Antibody changes at the surface of a Waddlia chondrophila protein

The target is a putative transcriptional regulator from Waddlia chondrophila, possibly a single domain of it.

Target sequence: MTLKKKKDPILVDFAAKVRNMRHSIPLTQEQLAERAGFHVNYIGGIERAERNPSLTSLCSLSKALGCPLKELLPKI

Starting antibody Fv, with the heavy chain (HC) and light chain (LC) each numbered sequentially: VH: EVQLLESGGGLVQPGGSLRLSCAASGFTFSKHRMSWVRQAPGKGLEWVSAIWPSSGSTYYADSVKGRFTISRDNSKNTLYLQMNSLRAEDTAVYYCAKSAEYGQRFDFWGQGTLVTVSS VL: DIQMTQSPSSLSASVGDRVTITCRASQSILKMLNWYQQKPGKAPKLLIYAASRLQSGVPSRFSGSGSGTDFTLTISSLQPEDFATYYCQQFYSFPWTFGQGTKVEIK

Predicted structure:
Amino acid sequence: MTLKKKKDPILVDFAAKVRNMRHSIPLTQEQLAERAGFHVNYIGGIERAERNPSLTSLCSLSKALGCPLKELLPKI
Amino acid sequence: EVQLLESGGGLVQPGGSLRLSCAASGFTFSKHRMSWVRQAPGKGLEWVSAIWPSSGSTYYADSVKGRFTISRDNSKNTLYLQMNSLRAEDTAVYYCAKSAEYGQRFDFWGQGTLVTVSS
Amino acid sequence: DIQMTQSPSSLSASVGDRVTITCRASQSILKMLNWYQQKPGKAPKLLIYAASRLQSGVPSRFSGSGSGTDFTLTISSLQPEDFATYYCQQFYSFPWTFGQGTKVEIK
């Protein structure tokens, strides 16, 4: 019996914002990864809401997307 | 239909102040980055300032930092530019410009308002 | 700051001519460049975004190309309504900067 993990709504919202910003530029996942200093698999995992990026990773993503970090985060 | 209408321009002496407004309609104002872009008479375009929709984060060109303040009122669908310590080189047509949602492009511009800084 | 240099500053061409305008960035900006058209007394209008993507409602005779530092805007067959000044603009990093403009005049 296999149960599918429920994805965190915060990560789902973040993933959508990252993907939308990346497409609007546009950048491929590979180009965003290179600009942010990550492996492309990490970007893929973020956009699938499978990874919870550290604070430093969030800052690197913000800079690479040209978007203030607060714009990518949900209101708390 | 998207509409952007700038107002508040006029003649002002050096060291004076003006406040520009940009009334927006035809889109969800609160979801879009807004910018001011200016054009001195007979010259090219110069980006002045931008304000982000959610965070309210602001960015300024070096030429206006500390003198100009961009702000927005999402309840009134209005963008503002407070201009203090005006100089002759601030003389320009000031355009209100909208970015696409998540976009990095100015997809719609107002008609502009003229600011003249002269003794 | 990223400087954007356009060439030429102005040109004269006949209706039907192929016109090419260039824009050079002082550092690589990937494809993070937009083109705008401005007619006298009017606000700028977005033509091309992300170097090569045609904005909705813009005639297909306009095209953009390039990546890195060198970009071109091409008008394949110049029309009388294309008499305007054209600006490139980078959105790679703040402050966003424009080229100085290229004025296209009809002979």
């Amino acid at each position: 019996m296999t149960l599918k993990k429920k994805k965190d709504p915060i990560l789902v919202d973040f993933a959508a914002k990252v993907r939308n910003m990346r497409h609007s530029i546009p950048l491929t996942q590979e180009q965003l990864a290179e600009r942010a200093g990550f492996h492309v698999n990490y970007i893929g995992g973020i956009e699938r809401a499978e990874r919870n990026p550290s604070l430093t990773s969030l800052c690197s993503l913000s800079k690479a997307l040209g978007c203030p970090l607060k714009e990518l985060l949900p209101k708390i | 239909e998207v509409q952007l209408l700038e107002s508040g321009g006029g003649l002002v002496q050096p060291g004076g102040s003006l406040r520009l407004s940009c009334a927006a309609s035809g889109f969800t104002f609160s979801k879009h980055r807004m910018s001011w872009v200016r054009q001195a008479p007979g010259k090219g375009l110069e980006w002045v300032s931008a304000i982000w929709p959610s965070s309210g984060s602001t960015y300024y060109a070096d030429s206006v930092k500390g003198r100009f303040t961009i702000s927005r009122d999402n309840s009134k669908n209005t963008l503002y530019l407070q201009m203090n310590s005006l100089r002759a080189e601030d003389t320009a047509v000031y355009y209100c410009a909208k970015s696409a949602e998540y976009g990095q492009r100015f997809d719609f511009w107002g008609q502009g308002t003229l600011v003249t800084v002269s003794s | 700051d990223i400087q954007m240099t356009q060439s030429p500053s102005s040109l004269s061409a006949s209706v039907g001519d192929r016109v090419t305008i260039t824009c050079r960035a002082s550092q690589s900006i990937l494809k993070m460049l937009n083109w705008y058209q401005q007619k006298p007394g009017k606000a700028p209008k977005l033509l091309i975004y992300a170097a090569s993507r045609l904005q909705s409602g813009v005639p297909s005779r306009f095209s953009g190309s390039g990546s890195g530092t060198d970009f071109t805007l091409t008008i394949s067959s110049l029309q009388p309504e294309d008499f305007a000044t054209y600006y490139c603009q980078q959105f790679y990093s703040f402050p966003w900067t424009f080229g100085q403009g290229t004025k296209v005049e009809i002979k």

None of these binders was made or tested, and every structure and binding effect described here is a prediction.

The first step combined HC S54K in CDR-H2 with HC Q104A in CDR-H3. Predicted affinity fell relative to the starting design. HC Ser54 had made a backbone hydrogen bond to the target's Glu71, while HC Gln104 had hydrogen-bonded to the backbone of target Leu65. The variant could not be placed reliably on the target, so its contacts are unknown. Alanine has no side-chain group that could replace the glutamine's bond, and lysine may have been awkward in the CDR-H2 turn, but either change could have been responsible.

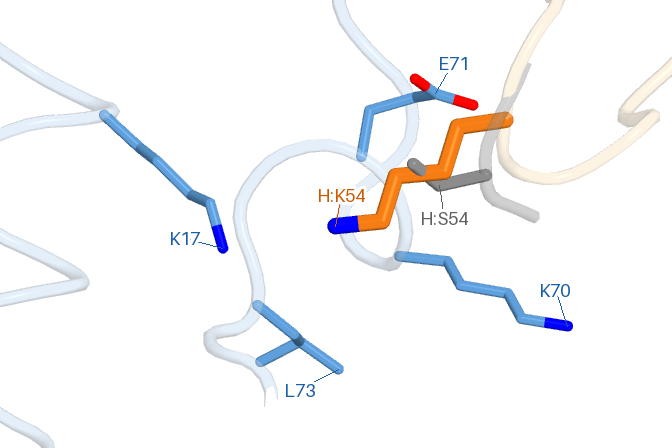
HC S54K near target Lys70 and Glu71, with the old side chain in gray, the new one in orange and target residues in blue. Here and below, any dashes link polar atoms that lie close in one sampled model; the discussion ignores those that don't recur across predictions.

The second step paired HC S55K with LC Y92S, and it ranked far lower than the starting design. HC Ser55 had rested against target Lys70 and hydrogen-bonded to Glu71. In CDR-L3, LC Tyr92 had both leaned on target Arg35 and hydrogen-bonded to it. No dependable binding mode emerged for the variant. Plausibly, the new lysine brought positive charge too close to Lys70, or the small serine left Arg35 without much of a partner.

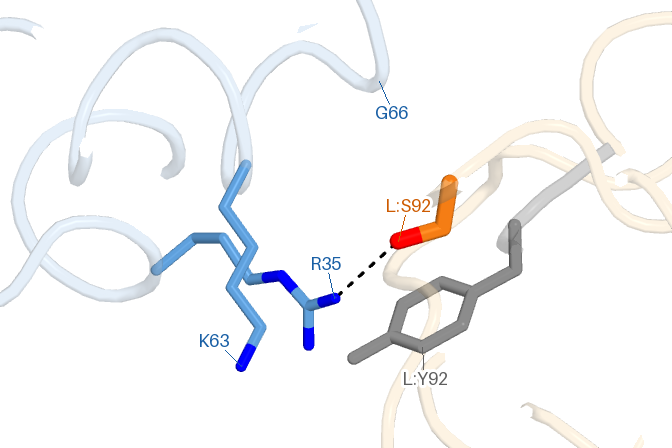
LC Y92S with target Arg35, Lys63 and Gly66.

Next came HC S54G with HC Q104H, a pair expected to enhance affinity greatly. HC Gly54 kept the backbone bond to target Glu71, which needs no side chain. HC His104 preserved the bond to the backbone of target Leu65 and also settled against Ile25 and Gly66, as suits a ring with both a polar edge and a flat face.

The surrounding loop adjusted too. HC Glu101, Gly103 and Arg105 gained hydrogen bonds to target Ser24, while HC Tyr102 lost its own and LC Met32 left target Ile25. The new contacts point toward the histidine, although neither change was tried alone. This design became the incumbent, the one on which further changes were made.

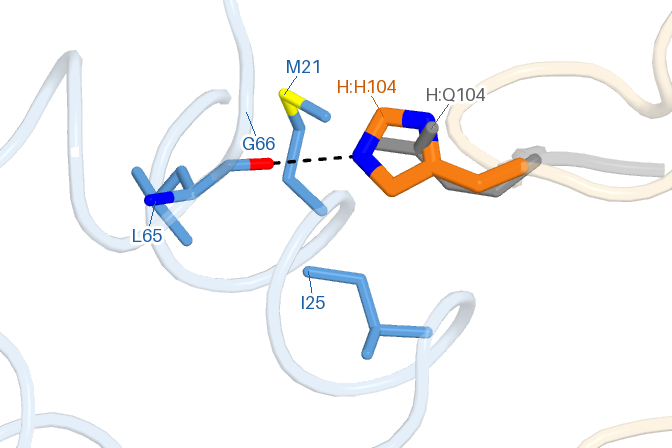
HC Q104H among target Met21, Ile25, Leu65 and Gly66.

The fourth step introduced HC G56Y and LC L30W, and predicted affinity rose. In CDR-L1, LC Leu30 had reached only target Arg35, whereas the tryptophan spread across Leu27, Gln31, Glu34 and Arg35. A broad indole ring can cover the hydrocarbon stems of long polar side chains, which may explain the fit. LC Met32 also picked up target Leu27. HC Tyr56 merely grazed target Glu71, as the glycine had, so the contacts suggest a larger role for the tryptophan without proving it. Both changes were carried forward.

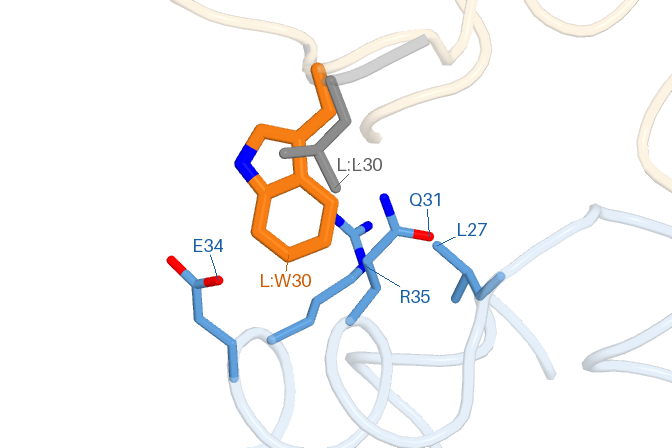
LC L30W beside target Leu27, Gln31, Glu34 and Arg35.

With HC E101K and HC R105L, the design ranked lower than the incumbent. Both original residues had hydrogen-bonded to target Ser24, Glu101 through its own backbone and Arg105 to the serine's backbone. HC Lys101 now only brushed Ser24, and HC Leu105 had no consistent hold on the target. The unchanged HC Gly103 lost its bond to Ser24 as well, and LC Met32 slipped off target Leu27. That pattern suggests these side chains help set the shape of CDR-H3. The pair was dropped.

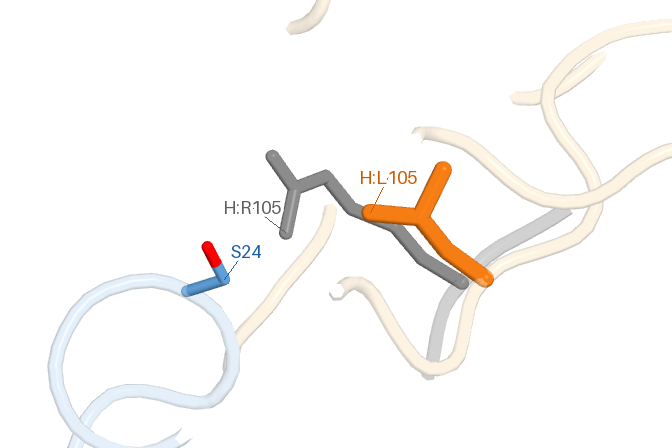
HC R105L near target Ser24.

The sixth step, HC P53N with HC S57W, was predicted to destabilize the complex severely. HC Asn53 stayed against target Glu71 and added a backbone bond to it, and HC Trp57 lay on target Pro68 as the serine had. Elsewhere, HC His104 and LC Arg53 gained bonds to the target backbone, and LC Met32 returned to target Ile25. However, HC Gly54 and Ser55 lost their backbone bonds to Glu71, and Ser55 left target Lys70. Removing a rigid proline or adding a bulky ring may have distorted the turn, at a cost the new contacts did not repay.

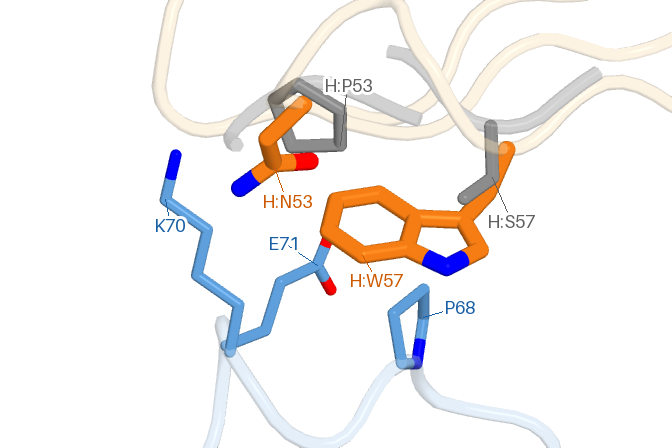
HC S57W and HC P53N with target Pro68, Lys70 and Glu71, the old binder overlaid on the new pose.

LC Y92E was then tried alone, and it was expected to enhance affinity. LC Tyr92 had lain against target Arg35 and made a backbone hydrogen bond to it. The glutamate formed a salt bridge instead, matching a negative carboxylate to the arginine's positive charge. Nearby, LC Met32 regained target Ile25, LC Tyr49 took over from LC Ala50 against target Pro26, and LC Trp30 let go of target Leu27. The gain belongs to this one change, most likely through the charge pairing, and the variant became the incumbent.

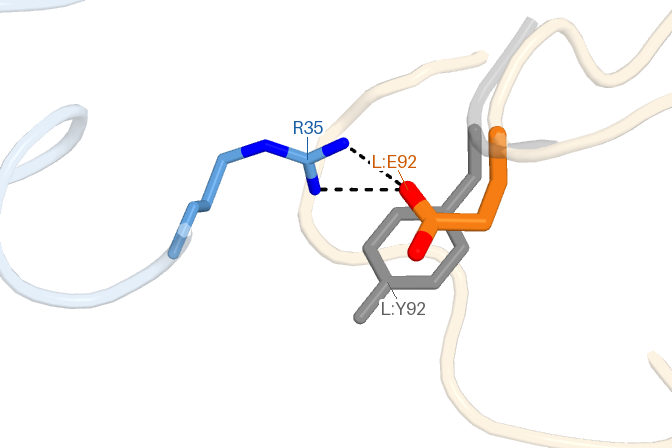
LC Y92E facing target Arg35.

The eighth step made HC Y102Q and HC R105D. Predicted affinity fell sharply. HC Tyr102 had covered target Asn20 and Met21 on a helix, and HC Arg105 had bonded to the backbone of target Ser24. The variant's position on the target was too uncertain to read. Glutamine lacks the tyrosine's flat surface, and aspartate cannot donate a hydrogen bond as arginine does, so both are reasonable suspects.

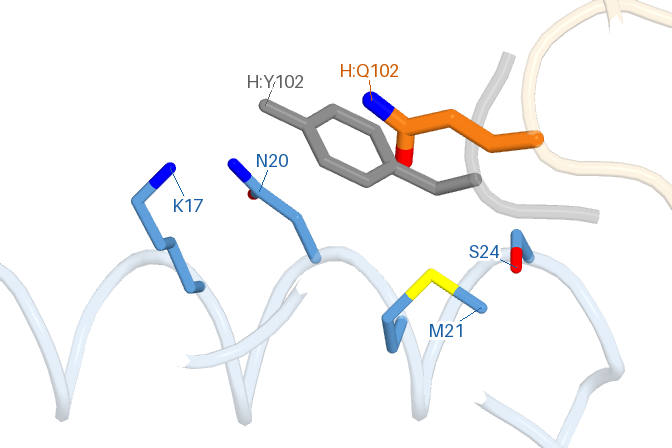
HC Y102Q with target Lys17, Asn20, Met21 and Ser24.

HC S57W returned in the ninth step, now with LC F91I, and the combination ranked far lower. In the incumbent, HC Ser57 sat against target Pro68, while LC Phe91 only skimmed target Ile25. No trustworthy complex was obtained. Both designs containing HC Trp57 did badly, hinting at limited room there, but each carried another change. The phenylalanine may also have supported neighbouring loops despite its slight contact with the target.

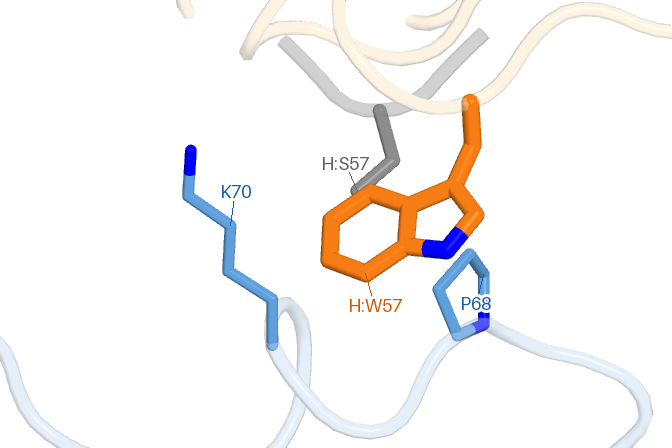
HC S57W near target Pro68 and Lys70.

The tenth step was the single change LC A50L in CDR-L2, which was predicted to destabilize the complex strongly. The alanine had hardly reached target Ile25 and Pro26, and the leucine pressed against both. HC Tyr102, HC His104 and LC Trp30 gained contacts too. Across the site, though, HC Pro53 and Ser55 lost their close fit against target Glu71, and Ser55 left Lys70. The contacts alone do not explain so large a drop. One possibility is that the extra bulk tilted the target away from CDR-H2.

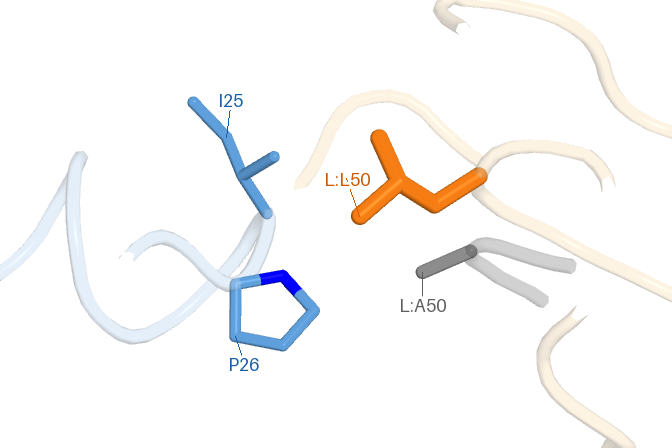
LC A50L beside target Ile25 and Pro26.

Combining HC W52I with LC W30L was expected to reduce affinity greatly. HC Trp52 had lain across target Pro68 and Glu71, and LC Trp30 across target Gln31, Glu34 and Arg35. With both replaced, the binder found no convincing placement. Smaller aliphatic side chains probably could not cover the same surfaces, though the loss cannot be divided between them.

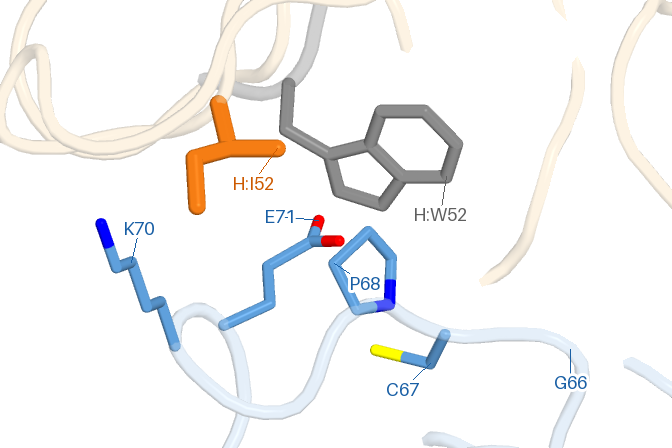
HC W52I with target Gly66, Cys67, Pro68, Lys70 and Glu71.

The twelfth step, LC Y49F in the framework, left predicted affinity essentially unchanged. The phenylalanine rested on target Pro26 just as the tyrosine had, suggesting that the ring supplies the contact and the hydroxyl adds little. The incumbent kept its tyrosine.

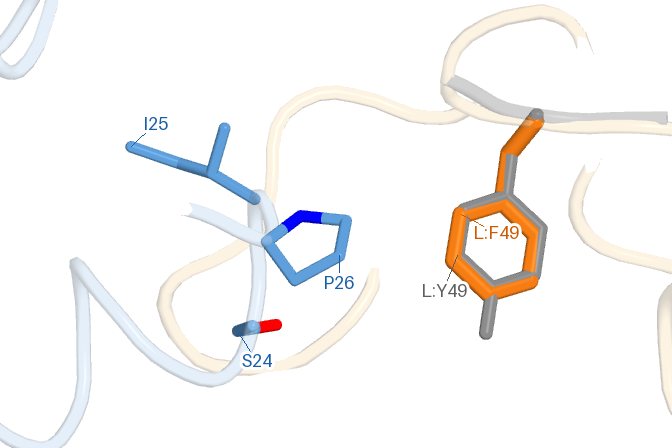
LC Y49F near target Ser24, Ile25 and Pro26.

HC S55D and HC Y102G followed, and predicted affinity fell steeply. HC Asp55 kept the contact with target Lys70 and the backbone bond to Glu71, but lacked the serine's side-chain bond and snug fit to that glutamate. Neighbouring carboxylates would also tend to repel. HC Gly102 scarcely reached target Met21 and Ser24, giving up the tyrosine's cover of Asn20 and Met21. HC Pro53 lost target Glu71, and LC Trp30 traded target Glu34 for Leu27. Either change could account for the decline.

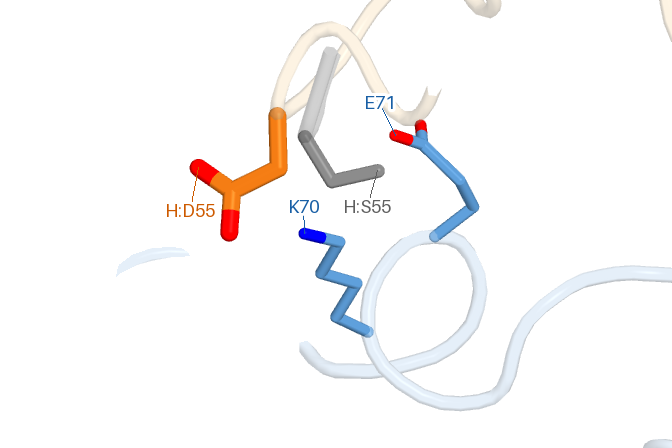
HC S55D beside target Lys70 and Glu71.

The fourteenth step made HC H104V alone, and it ranked far below the incumbent. The histidine had fitted against target Ile25 and Gly66 while bonding to the backbone of Leu65. Valine kept no lasting contact with the target, and HC Glu101 lost its bond to target Ser24. This position therefore appears to need reach and a polar group, which glutamine and histidine offer and alanine and valine lack.

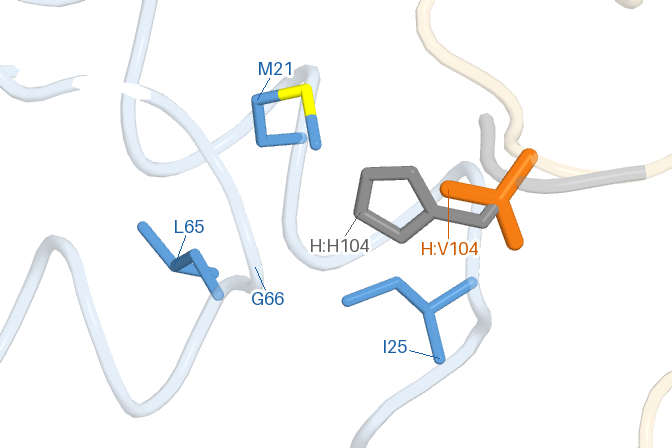
HC H104V among target Met21, Ile25, Leu65 and Gly66.

LC W30L was tried again, this time with LC A51T, and the pair was expected to reduce affinity substantially. The leucine retained only target Arg35, leaving Gln31 and Glu34 uncovered. Neither alanine nor threonine at LC position 51 engaged the target consistently. Contacts also disappeared between HC Ser55 and target Glu71, where the close fit loosened, between HC Glu101 and target Ser24, and between LC Tyr49 and target Pro26. The result fits a useful role for the tryptophan, although the threonine could have disturbed CDR-L2 indirectly.

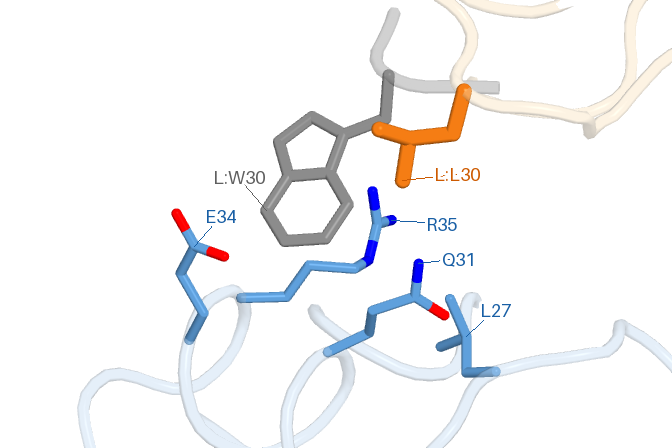
LC W30L with target Leu27, Gln31, Glu34 and Arg35.

The best design overall was the incumbent from the seventh step, carrying HC S54G, G56Y and Q104H together with LC L30W and Y92E. It ranked far higher than the start, and its interface was predicted with confidence.

Final sequence: VH: EVQLLESGGGLVQPGGSLRLSCAASGFTFSKHRMSWVRQAPGKGLEWVSAIWPGSYSTYYADSVKGRFTISRDNSKNTLYLQMNSLRAEDTAVYYCAKSAEYGHRFDFWGQGTLVTVSS VL: DIQMTQSPSSLSASVGDRVTITCRASQSIWKMLNWYQQKPGKAPKLLIYAASRLQSGVPSRFSGSGSGTDFTLTISSLQPEDFATYYCQQFESFPWTFGQGTKVEIK

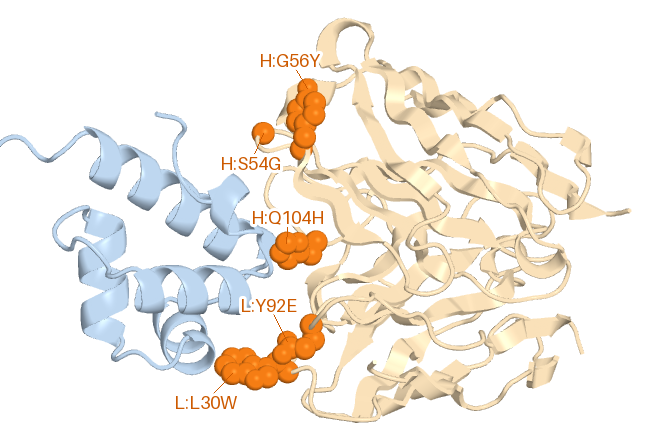
The whole final complex, with the target in pale blue, the binder in pale orange and side chains that differ from the start as orange spheres.

Against this target, the predictions favor a binder that holds several patches at once. Around target Pro68, Lys70 and Glu71, they favor HC Trp52 and a compact CDR-H2 turn, with Pro53, Gly54, a hydrogen-bonding Ser55 and a small residue at 57. In the middle, they favor a polar ring at HC 104 to reach the backbone of target Leu65, an aromatic at HC 102 over target Asn20 and Met21, and HC Glu101 and Arg105 to support bonding to target Ser24. Around target Arg35, they favor an acid at LC 92 and a broad aromatic at LC 30, while either tyrosine or phenylalanine at LC 49 suits target Pro26.

The clearest things to avoid, each predicted from a single change, are valine at HC 104 and leucine's extra bulk at LC 50. Paired changes also argue, less directly, against charge at HC 55, lysine at HC 54, a large ring at HC 57 and shrinking the aromatics at HC 52, HC 102 or LC 30.